# An antibody Fv against L-rhamnose mutarotase

Our target is L-rhamnose mutarotase from Rhodobacterales: MTRHLMATRILPSHVQEYLAMHRAPDPAVGPALLAHGHADYRLHLLGGYAIASFDYLGSDLDADRARLRALPELADWMACTKACQAPLSEAPNAPVWSPLQQIYPLQGER

We start from this Fv, with heavy chain (HC) and light chain (LC) each numbered sequentially: VH: QVQLQQSGPDVVRPGVSVKISCKGSGYTFTEYSMHWVKQSHAKSLEWIGVIYVKSDFTKYNQKFKGKAAITVDKSSSTAYLELARLTSEDSAIYYCASKYNSLALDYWGQGTSVTVSS VL: DIVLTQSPATLSVTPGDSVSLSCRASQTVQDILHWYQQKSHESPRLLIKYASELESGIPSRFSGSGSGTDFTLSINSVETEDFGMYFCQQSTTRRLTFGAGTKLELK

Backbone model:
């Protein structure tokens, strides 16, 4: 079980929409996160950045996240939240969500 | 100043399609969404749909799926509403509107009148 | 869809009167309800956002209140330029809906 922190940028014009979405989220979101190994999921906003924190209970995080993004019952939710987000990097094909580097204590990220 | 400038009025025959333009200026067009709203003869307002310009993601009111298509040309800062298979029920004023500073529709175009006549 | 019911449909007043316009939602919209004014031959104009926040440039005689399902637009001492249509609109579901409007007219 490993605690993960990931971040994305929320487009300034869509911050209010993003906040409003999370005040009344699709009720399938919480159960789907847990079913795909995302336990104790918390989402914070600071200075236009969204920071997700969760304990990962699975064996392949990338595969579980891909399955989450593909759930038909969450298609609308995922598309609407993604429309508010932007990658932290300007590189082509940069992922929308990036892991945070742990700088103290000095442990390798997983 | 944020401005939304729409194309002029259209008079069309039933069964054809029409494409309405909305040019945005005074802001970074690609960072915002563009909404389309129908105002029928009875003054009622109906939301048609939205395009998130940066991602090209669209979402429609179910009533307008198959009737309306929303697109953008990012290079000209112009959004489009295409209405297909027009009937007299499509005769209305069509507005583009944007969420600029809030969840409200802060800025509105001047409206485009579409008249479907036999 | 969330249905917004506005009442009354028409409100006839004399300048100087104070009035209240009602908007009721079929389910909670929290505070994410907005009010627009539309004068004859004009586009809608945002008056109030988030139930009670007055938009910049709107006269202070306009005010809004409510949360959840019941909302009120109040105009203290109506002026002649205030006649027209008033719409409420909600944004809580990514599917925007409008009320049918209240016409404010000279008595």
């Amino acid at each position: 079980m490993t605690r993960h922190l990931m971040a994305t940028r929320i487009l300034p014009s869509h911050v209010q929409e993003y906040l409003a979405m999370h005040r009344a989220p699709d009720p399938a979101v919480g159960p789907a996160l847990l079913a795909h190994g995302h336990a104790d999921y918390r989402l914070h906003l600071l200075g236009g950045y969204a920071i997700a924190s969760f304990d990962y209970l699975g064996s392949d995080l990338d595969a579980d996240r891909a399955r989450l993004r593909a759930l038909p019952e969450l298609a609308d939710w995922m598309a609407c939240t993604k429309a508010c987000q932007a990658p932290l990097s300007e590189a082509p094909n940069a992922p929308v969500w990036s892991p945070l580097q742990q700088i103290y204590p000095l442990q390798g990220e997983r | 100043q944020v401005q939304l400038q729409q194309s002029g009025p259209d008079v069309v025959r039933p069964g054809v399609s029409v494409k309405i333009s909305c040019k945005g200026s005074g802001y970074t067009f690609t960072e915002y969404s563009m909404h389309w709203v129908k105002q029928s003869h009875a003054k009622s307002l109906e939301w048609i749909g939205v395009i998130y310009v940066k991602s090209d993601f669209t979402k429609y009111n179910q009533k307008f799926k198959g009737k309306a298509a929303i697109t953008v040309d990012k290079s000209s800062s112009t959004a489009y509403l295409e209405l297909a298979r027009l009937t007299s029920e499509d005769s209305a004023i069509y507005y583009c509107a944007s969420k600029y500073n809030s969840l409200a529709l802060d800025y509105w175009g001047q409206g485009t009148s579409v008249t479907v006549s036999s | 869809d969330i249905v917004l019911t506005q009442s009354p449909a028409t409100l006839s007043v004399t300048p100087g009167d104070s009035v209240s316009l009602s908007c009721r939602a079929s389910q909670t919209v929290q505070d994410i309800l907005h009010w627009y004014q539309q004068k004859s031959h004009e586009s809608p104009r945002l008056l109030i956002k988030y139930a009670s926040e007055l938009e910049s440039g709107i006269p202070s005689r306009f005010s809004g209140s409510g949360s959840g399902t019941d909302f009120t637009l109040s105009i203290n001492s109506v002026e002649t330029e205030d006649f027209g249509m008033y719409f409420c609109q909600q944004s809580t579901t990514r599917r925007l809906t409008f009320g049918a409007g209240t016409k404010l007219e000279l008595k």

Every structure and outcome here is a computed prediction, and none has been measured.

## Trial 1: LC R94->Y

If LC R94->Y is introduced, the predicted verdict is a large impairment, so the starting design remains our baseline. This CDR-L3 arginine forms a salt bridge with target E17 and packs against M21 and C80. Tyrosine trades a flexible, charged chain for a rigid, neutral ring, and the model can no longer place the antibody reliably.

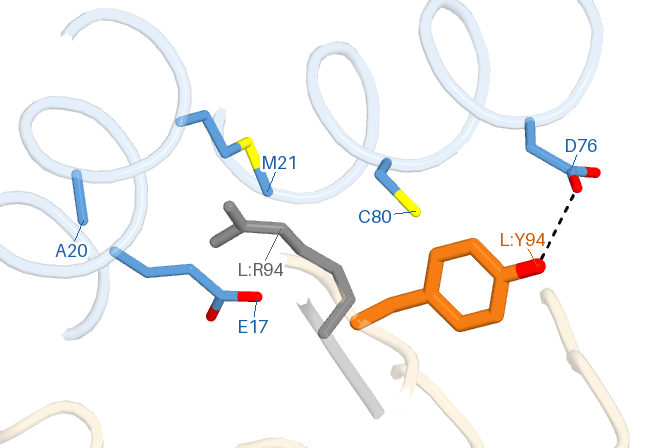
LC R94->Y, with the old side chain in gray, the new one in orange, and target E17, A20, M21, D76 and C80 in blue. Here and below, any dashes link polar atoms that lie close in one sampled model; some don't hold up in repeat predictions, and the text doesn't count them.

## Trial 2: HC K59->R

The binder with HC K59->R is predicted to outbind the baseline, and takes its place. In CDR-H2, lysine pairs with target D76. Arginine keeps that salt bridge and also rests against C80, so its broader tip probably adds packing without giving up the charge.

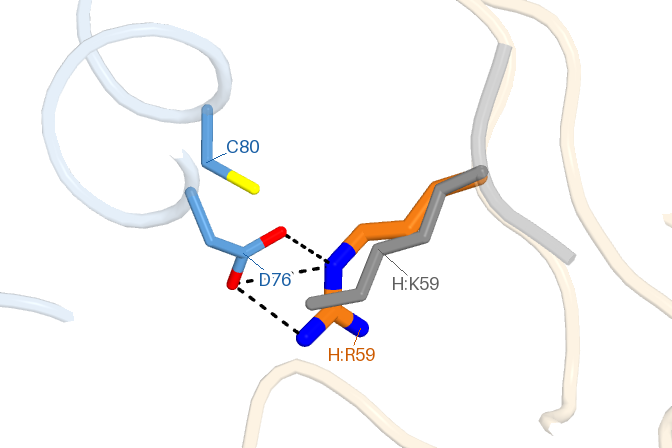
HC K59->R with target D76 and C80.

## Trial 3: LC D31->G

The short version for LC D31->G: predicted binding is much worse. In our current baseline, this CDR-L1 aspartate only grazes target R23, yet glycine leaves no convincing model of the complex. So faint a contact hardly explains that; perhaps the lost charge or a looser loop matters.

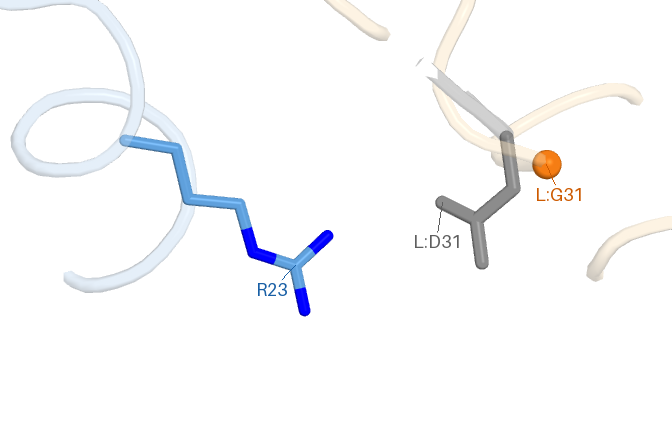
LC D31->G with target R23.

## Trial 4: HC Y52->R

The predicted consequence of HC Y52->R is greatly weakened binding. Look at what this CDR-H2 tyrosine does: it lies against target H14, E17 and A83, and hydrogen-bonds to E17. You might expect arginine to suit that glutamate, but no dependable binding mode emerges. Opposite charge apparently cannot replace the ring's fit.

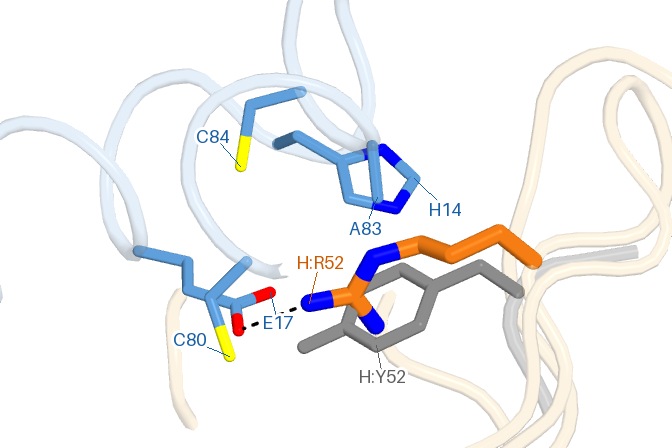
HC Y52->R with target H14, E17, C80, A83 and C84.

## Trial 5: HC Y52->W

For HC Y52->W, the modelled outcome is a large loss of target engagement. Tryptophan is still aromatic, but it is bulkier and lacks tyrosine's hydroxyl, and the antibody's placement again becomes uncertain. The site among target H14, E17 and A83 seems to need a particular shape and hydrogen bond.

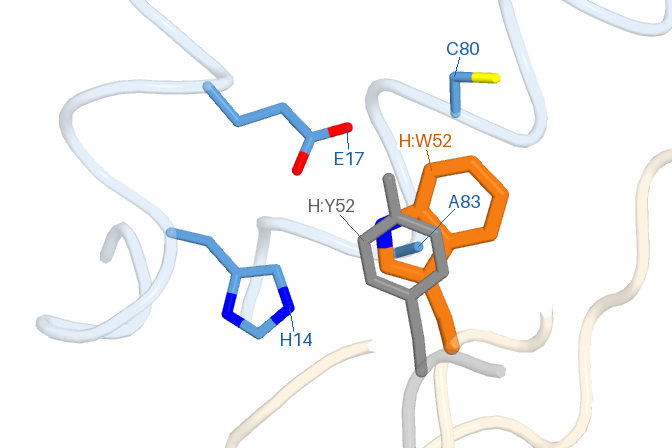
HC Y52->W with target H14, E17, C80 and A83.

## Trial 6: HC Y52->I and LC I32->S

Introduce HC Y52->I together with LC I32->S, and we predict a severe impairment. The first removes the ring and its hydrogen bond to target E17. The second shrinks a CDR-L1 residue that only brushes target A20 and R23. We get no trustworthy complex, and although position 52 is the natural suspect, we cannot separate the two mutations.

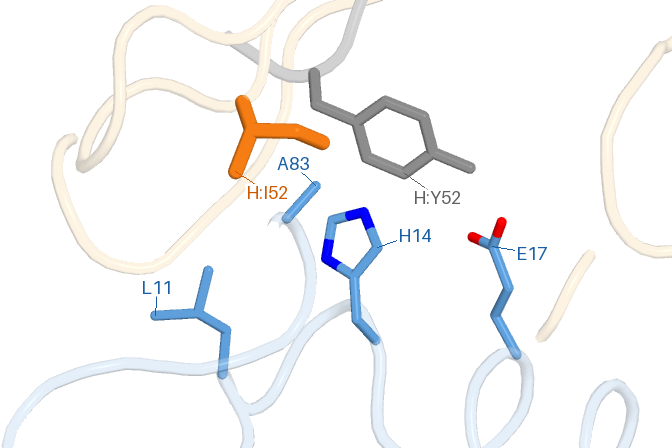
HC Y52->I with target L11, H14, E17 and A83.

## Trial 7: HC K54->R

With HC K54->R, the binder is expected to outbind the baseline, so we carry it forward. This CDR-H2 lysine packs on target L11; arginine does too, and reaches A86 as well. It also comes close to the positive charge of target R9, but the extra packing presumably outweighs that repulsion.

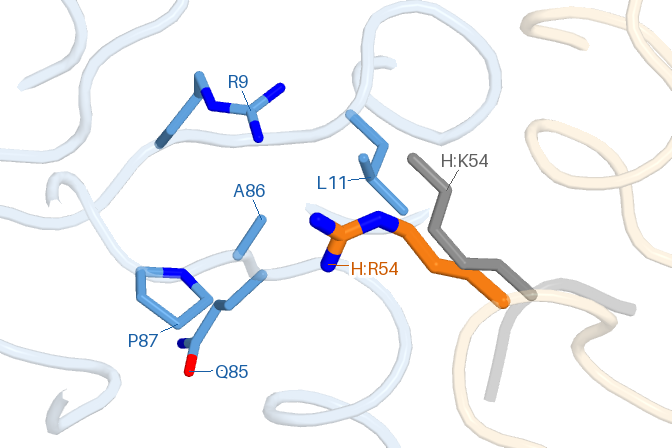
HC K54->R with target R9, L11, Q85, A86 and P87.

## Trial 8: HC L103->P

The short version for HC L103->P: predicted binding is worse. From CDR-H3, leucine covers target E17 and A20, whereas proline scarcely reaches A20. Contacts do appear elsewhere: HC E31 makes a backbone hydrogen bond to target H14, and LC D31 and LC Y50 engage target R23. They seem not to make up for the lost packing and proline's constraint on the loop.

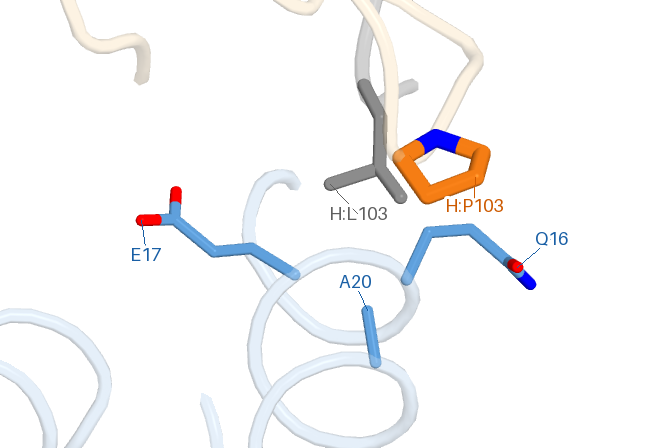
HC L103->P with target Q16, E17 and A20.

## Trial 9: HC E31->Y

The computed consequence of HC E31->Y is much weaker binding. Now here is a puzzle: this CDR-H1 position makes a backbone hydrogen bond to target S13 both before and after. The contacts do not explain the drop, so keeping a backbone bond is no guarantee that a side chain is free to change.

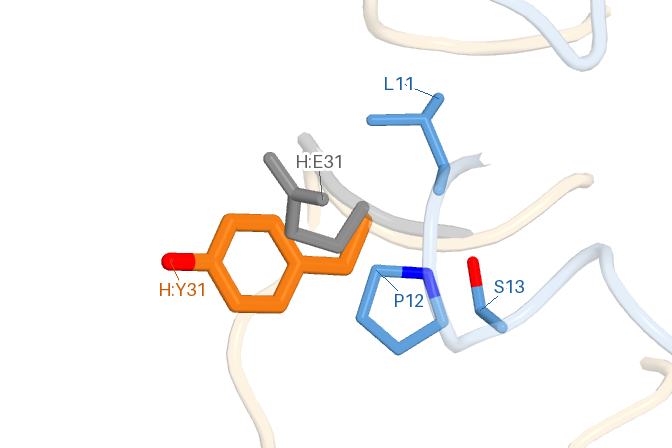
HC E31->Y with target L11, P12 and S13.

## Trial 10: HC Y52->L and HC R54->K

The predicted outcome of HC Y52->L with HC R54->K is a loss. Leucine gives up tyrosine's contacts with target H14 and E17 and just skims A83. Lysine holds no consistent contact where arginine met target L11 and A86, and HC E31 loses its bond to target S13. Trial 7 already favored arginine over lysine, so we cannot assign the whole cost to leucine.

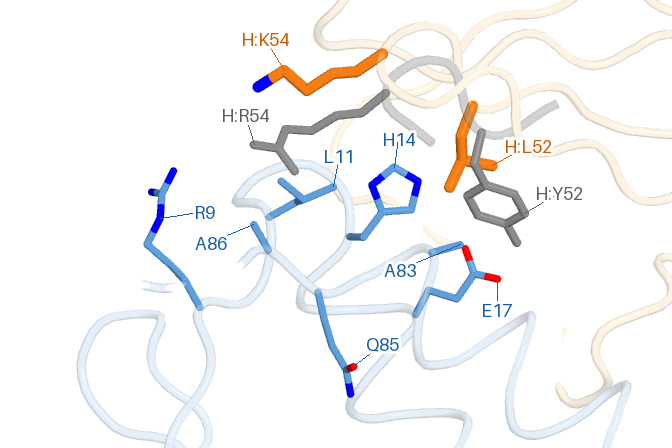
HC Y52->L and HC R54->K with target R9, L11, H14, E17, A83, Q85 and A86.

## Trial 11: HC R59->K and LC R94->S

If we introduce HC R59->K and LC R94->S, the modelled verdict is a major impairment. In this baseline, both arginines pair with target D76 and pack on C80, with LC R94 also covering M21. Lysine keeps its salt bridge but loses the packing, while serine retains only a glancing touch on C80. Both changes plausibly contribute.

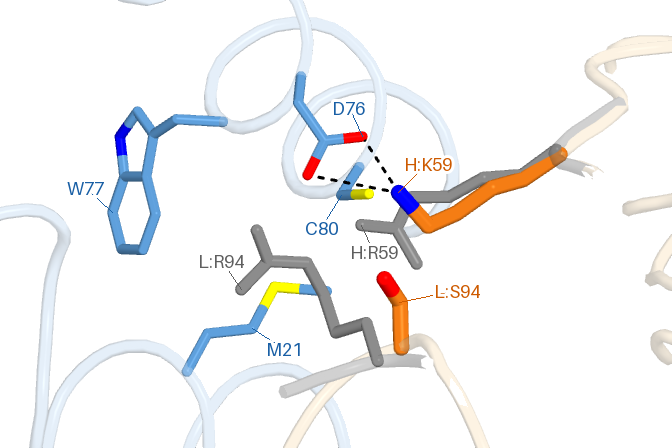
LC R94->S and HC R59->K with target M21, D76, W77 and C80.

## Trial 12: HC R54->P

The binder with HC R54->P is predicted to fall far short of the baseline. Proline keeps contact with target L11, adds H14 and removes the repulsion with R9, but it loses A86. Arginine's reach may matter more than that repulsion, or proline may distort CDR-H2.

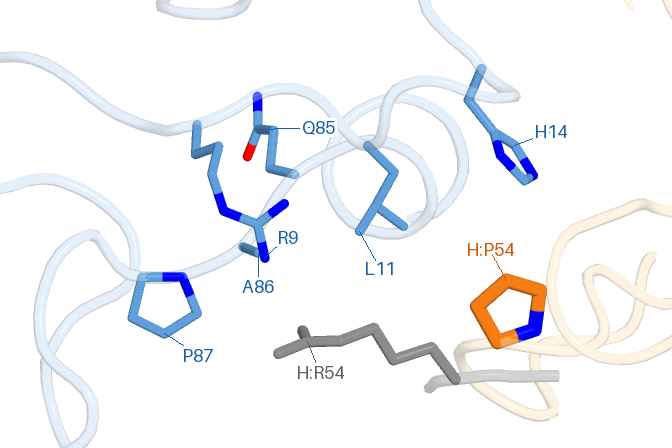
HC R54->P with target R9, L11, H14, Q85, A86 and P87.

## Trial 13: LC R94->Y

The short version for LC R94->Y on the present baseline: much worse predicted binding, again. Arginine's acidic partner is now target D76 rather than E17, with the same packing on M21 and C80. Tyrosine still yields no reliable complex, which suggests that a long, positive side chain suits this spot with either partner.

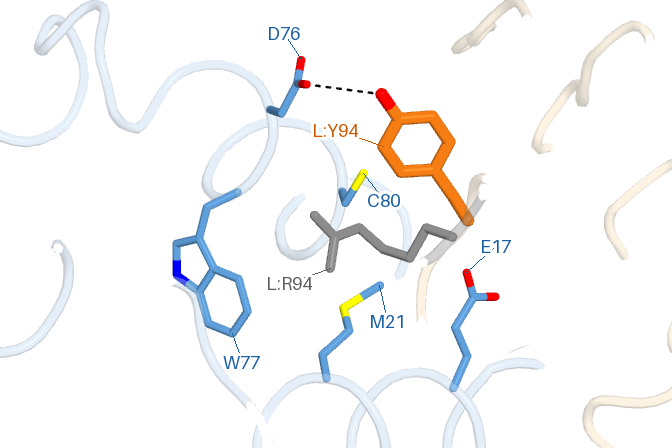
LC R94->Y with target E17, M21, D76, W77 and C80.

## Trial 14: HC Y52->R and HC R54->M

The expected consequence of HC Y52->R plus HC R54->M is sharply weakened binding. We replace the ring against target H14, E17 and A83, along with the arginine against L11 and A86, and the model finds no secure placement. HC Y52->R did that alone in trial 4, so we learn little about methionine.

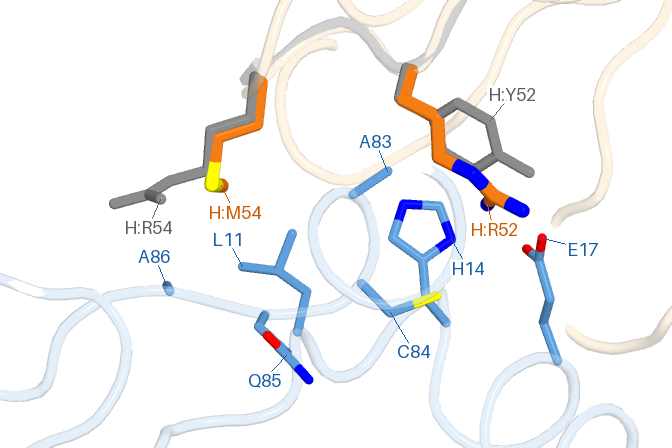
HC Y52->R and HC R54->M, laid onto the earlier design's pose, with target L11, H14, E17, A83, C84, Q85 and A86.

## Trial 15: HC S55->D

For HC S55->D, the predicted outcome is an improvement, and this becomes our baseline. In CDR-H2, serine hardly meets target A83, whereas aspartate forms a salt bridge with K82. And notice the neighbor: HC R54 leaves target L11 and the repulsive R9, and hydrogen-bonds to the backbone of K82 and Q85. The gain probably reflects both the new charge pair and that rearrangement.

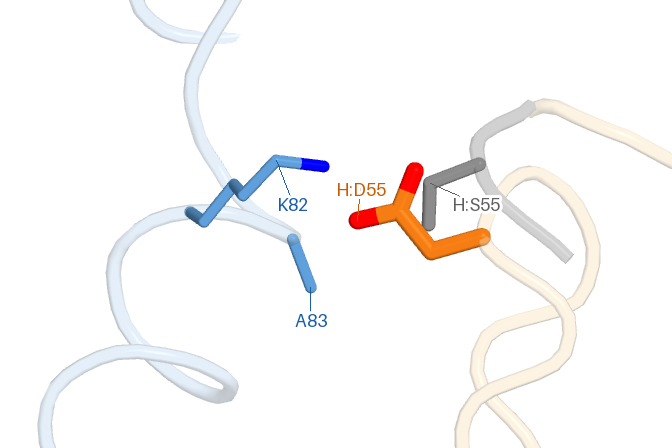
HC S55->D with target K82 and A83.

## Trial 16: HC Y32->L and HC N101->D

If HC Y32->L and HC N101->D go in together, the predicted verdict is improvement, and we keep both. In CDR-H1, tyrosine grazes target H14, and leucine grazes S13 and H14. In CDR-H3, aspartate keeps asparagine's packing on target P12, S13 and Q16, its backbone-to-backbone bond with S13, and its hydrogen bonds to the backbone of V15 and Q16. It also adds packing on V15.

Those last two target residues begin a helix, where exposed backbone NH groups often welcome a negative charge. Elsewhere, HC K99 gains a salt bridge with target E17, while HC Y52 loses contact with target H14 and LC Q30 loses its hydrogen bond to target R23. The helix chemistry is an appealing explanation, but neither mutation is tested alone.

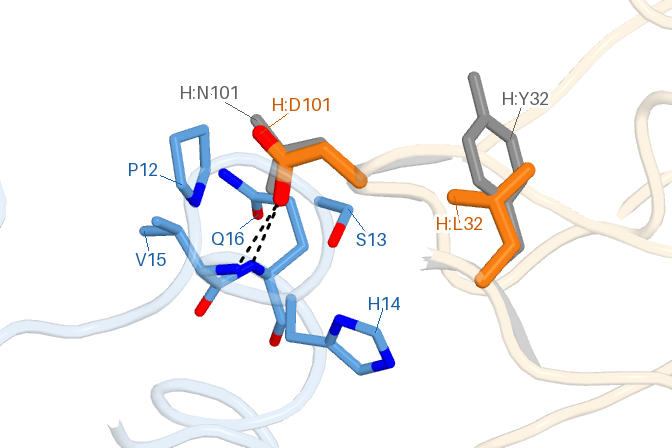
HC N101->D and HC Y32->L with target P12, S13, H14, V15 and Q16.

## What this target wants

So here is our best design overall: VH: QVQLQQSGPDVVRPGVSVKISCKGSGYTFTELSMHWVKQSHAKSLEWIGVIYVRDDFTRYNQKFKGKAAITVDKSSSTAYLELARLTSEDSAIYYCASKYDSLALDYWGQGTSVTVSS VL: DIVLTQSPATLSVTPGDSVSLSCRASQTVQDILHWYQQKSHESPRLLIKYASELESGIPSRFSGSGSGTDFTLSINSVETEDFGMYFCQQSTTRRLTFGAGTKLELK

It carries HC Y32->L, K54->R, S55->D, K59->R and N101->D, with the LC unchanged. It is predicted to bind far better than the start, through a confidently modelled interface.

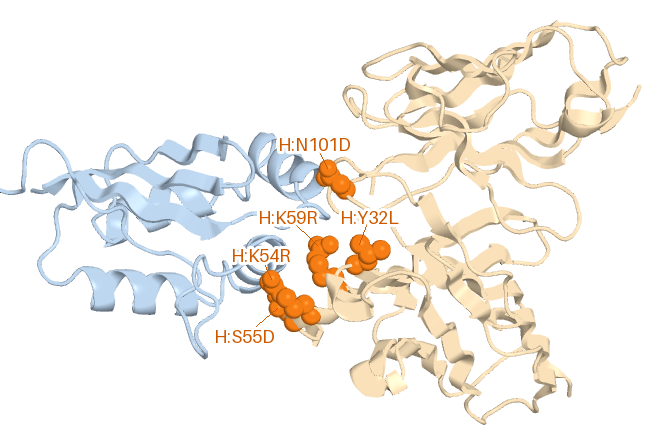
The whole final complex, with the target in pale blue, the binder in pale orange and the side chains that differ from the start as orange spheres.

The predictions favor long, positive side chains that pack as well as pair: arginines at HC 59 and LC 94, both meeting target D76 and C80. At target E17, they favor the ring and hydroxyl of HC Y52, joined by the charge of HC K99. Around target K82, they favor aspartate at HC 55 for the salt bridge and arginine at HC 54 to reach the backbone.

Along target P12 to Q16, the preferred design places a small hydrogen-bond acceptor, aspartate, at HC 101, with HC E31 and HC Y100 meeting S13. Hydrophobic packing comes from HC L103 on target Q16, E17 and A20, and from HC F57, never varied here, on target A79 and C80.

Finally, the predictions argue against replacing HC Y52 or LC R94, and against proline at HC 54 or HC 103. They also disfavor glycine at LC 31 and tyrosine at HC 31, even though the contacts give little warning of either.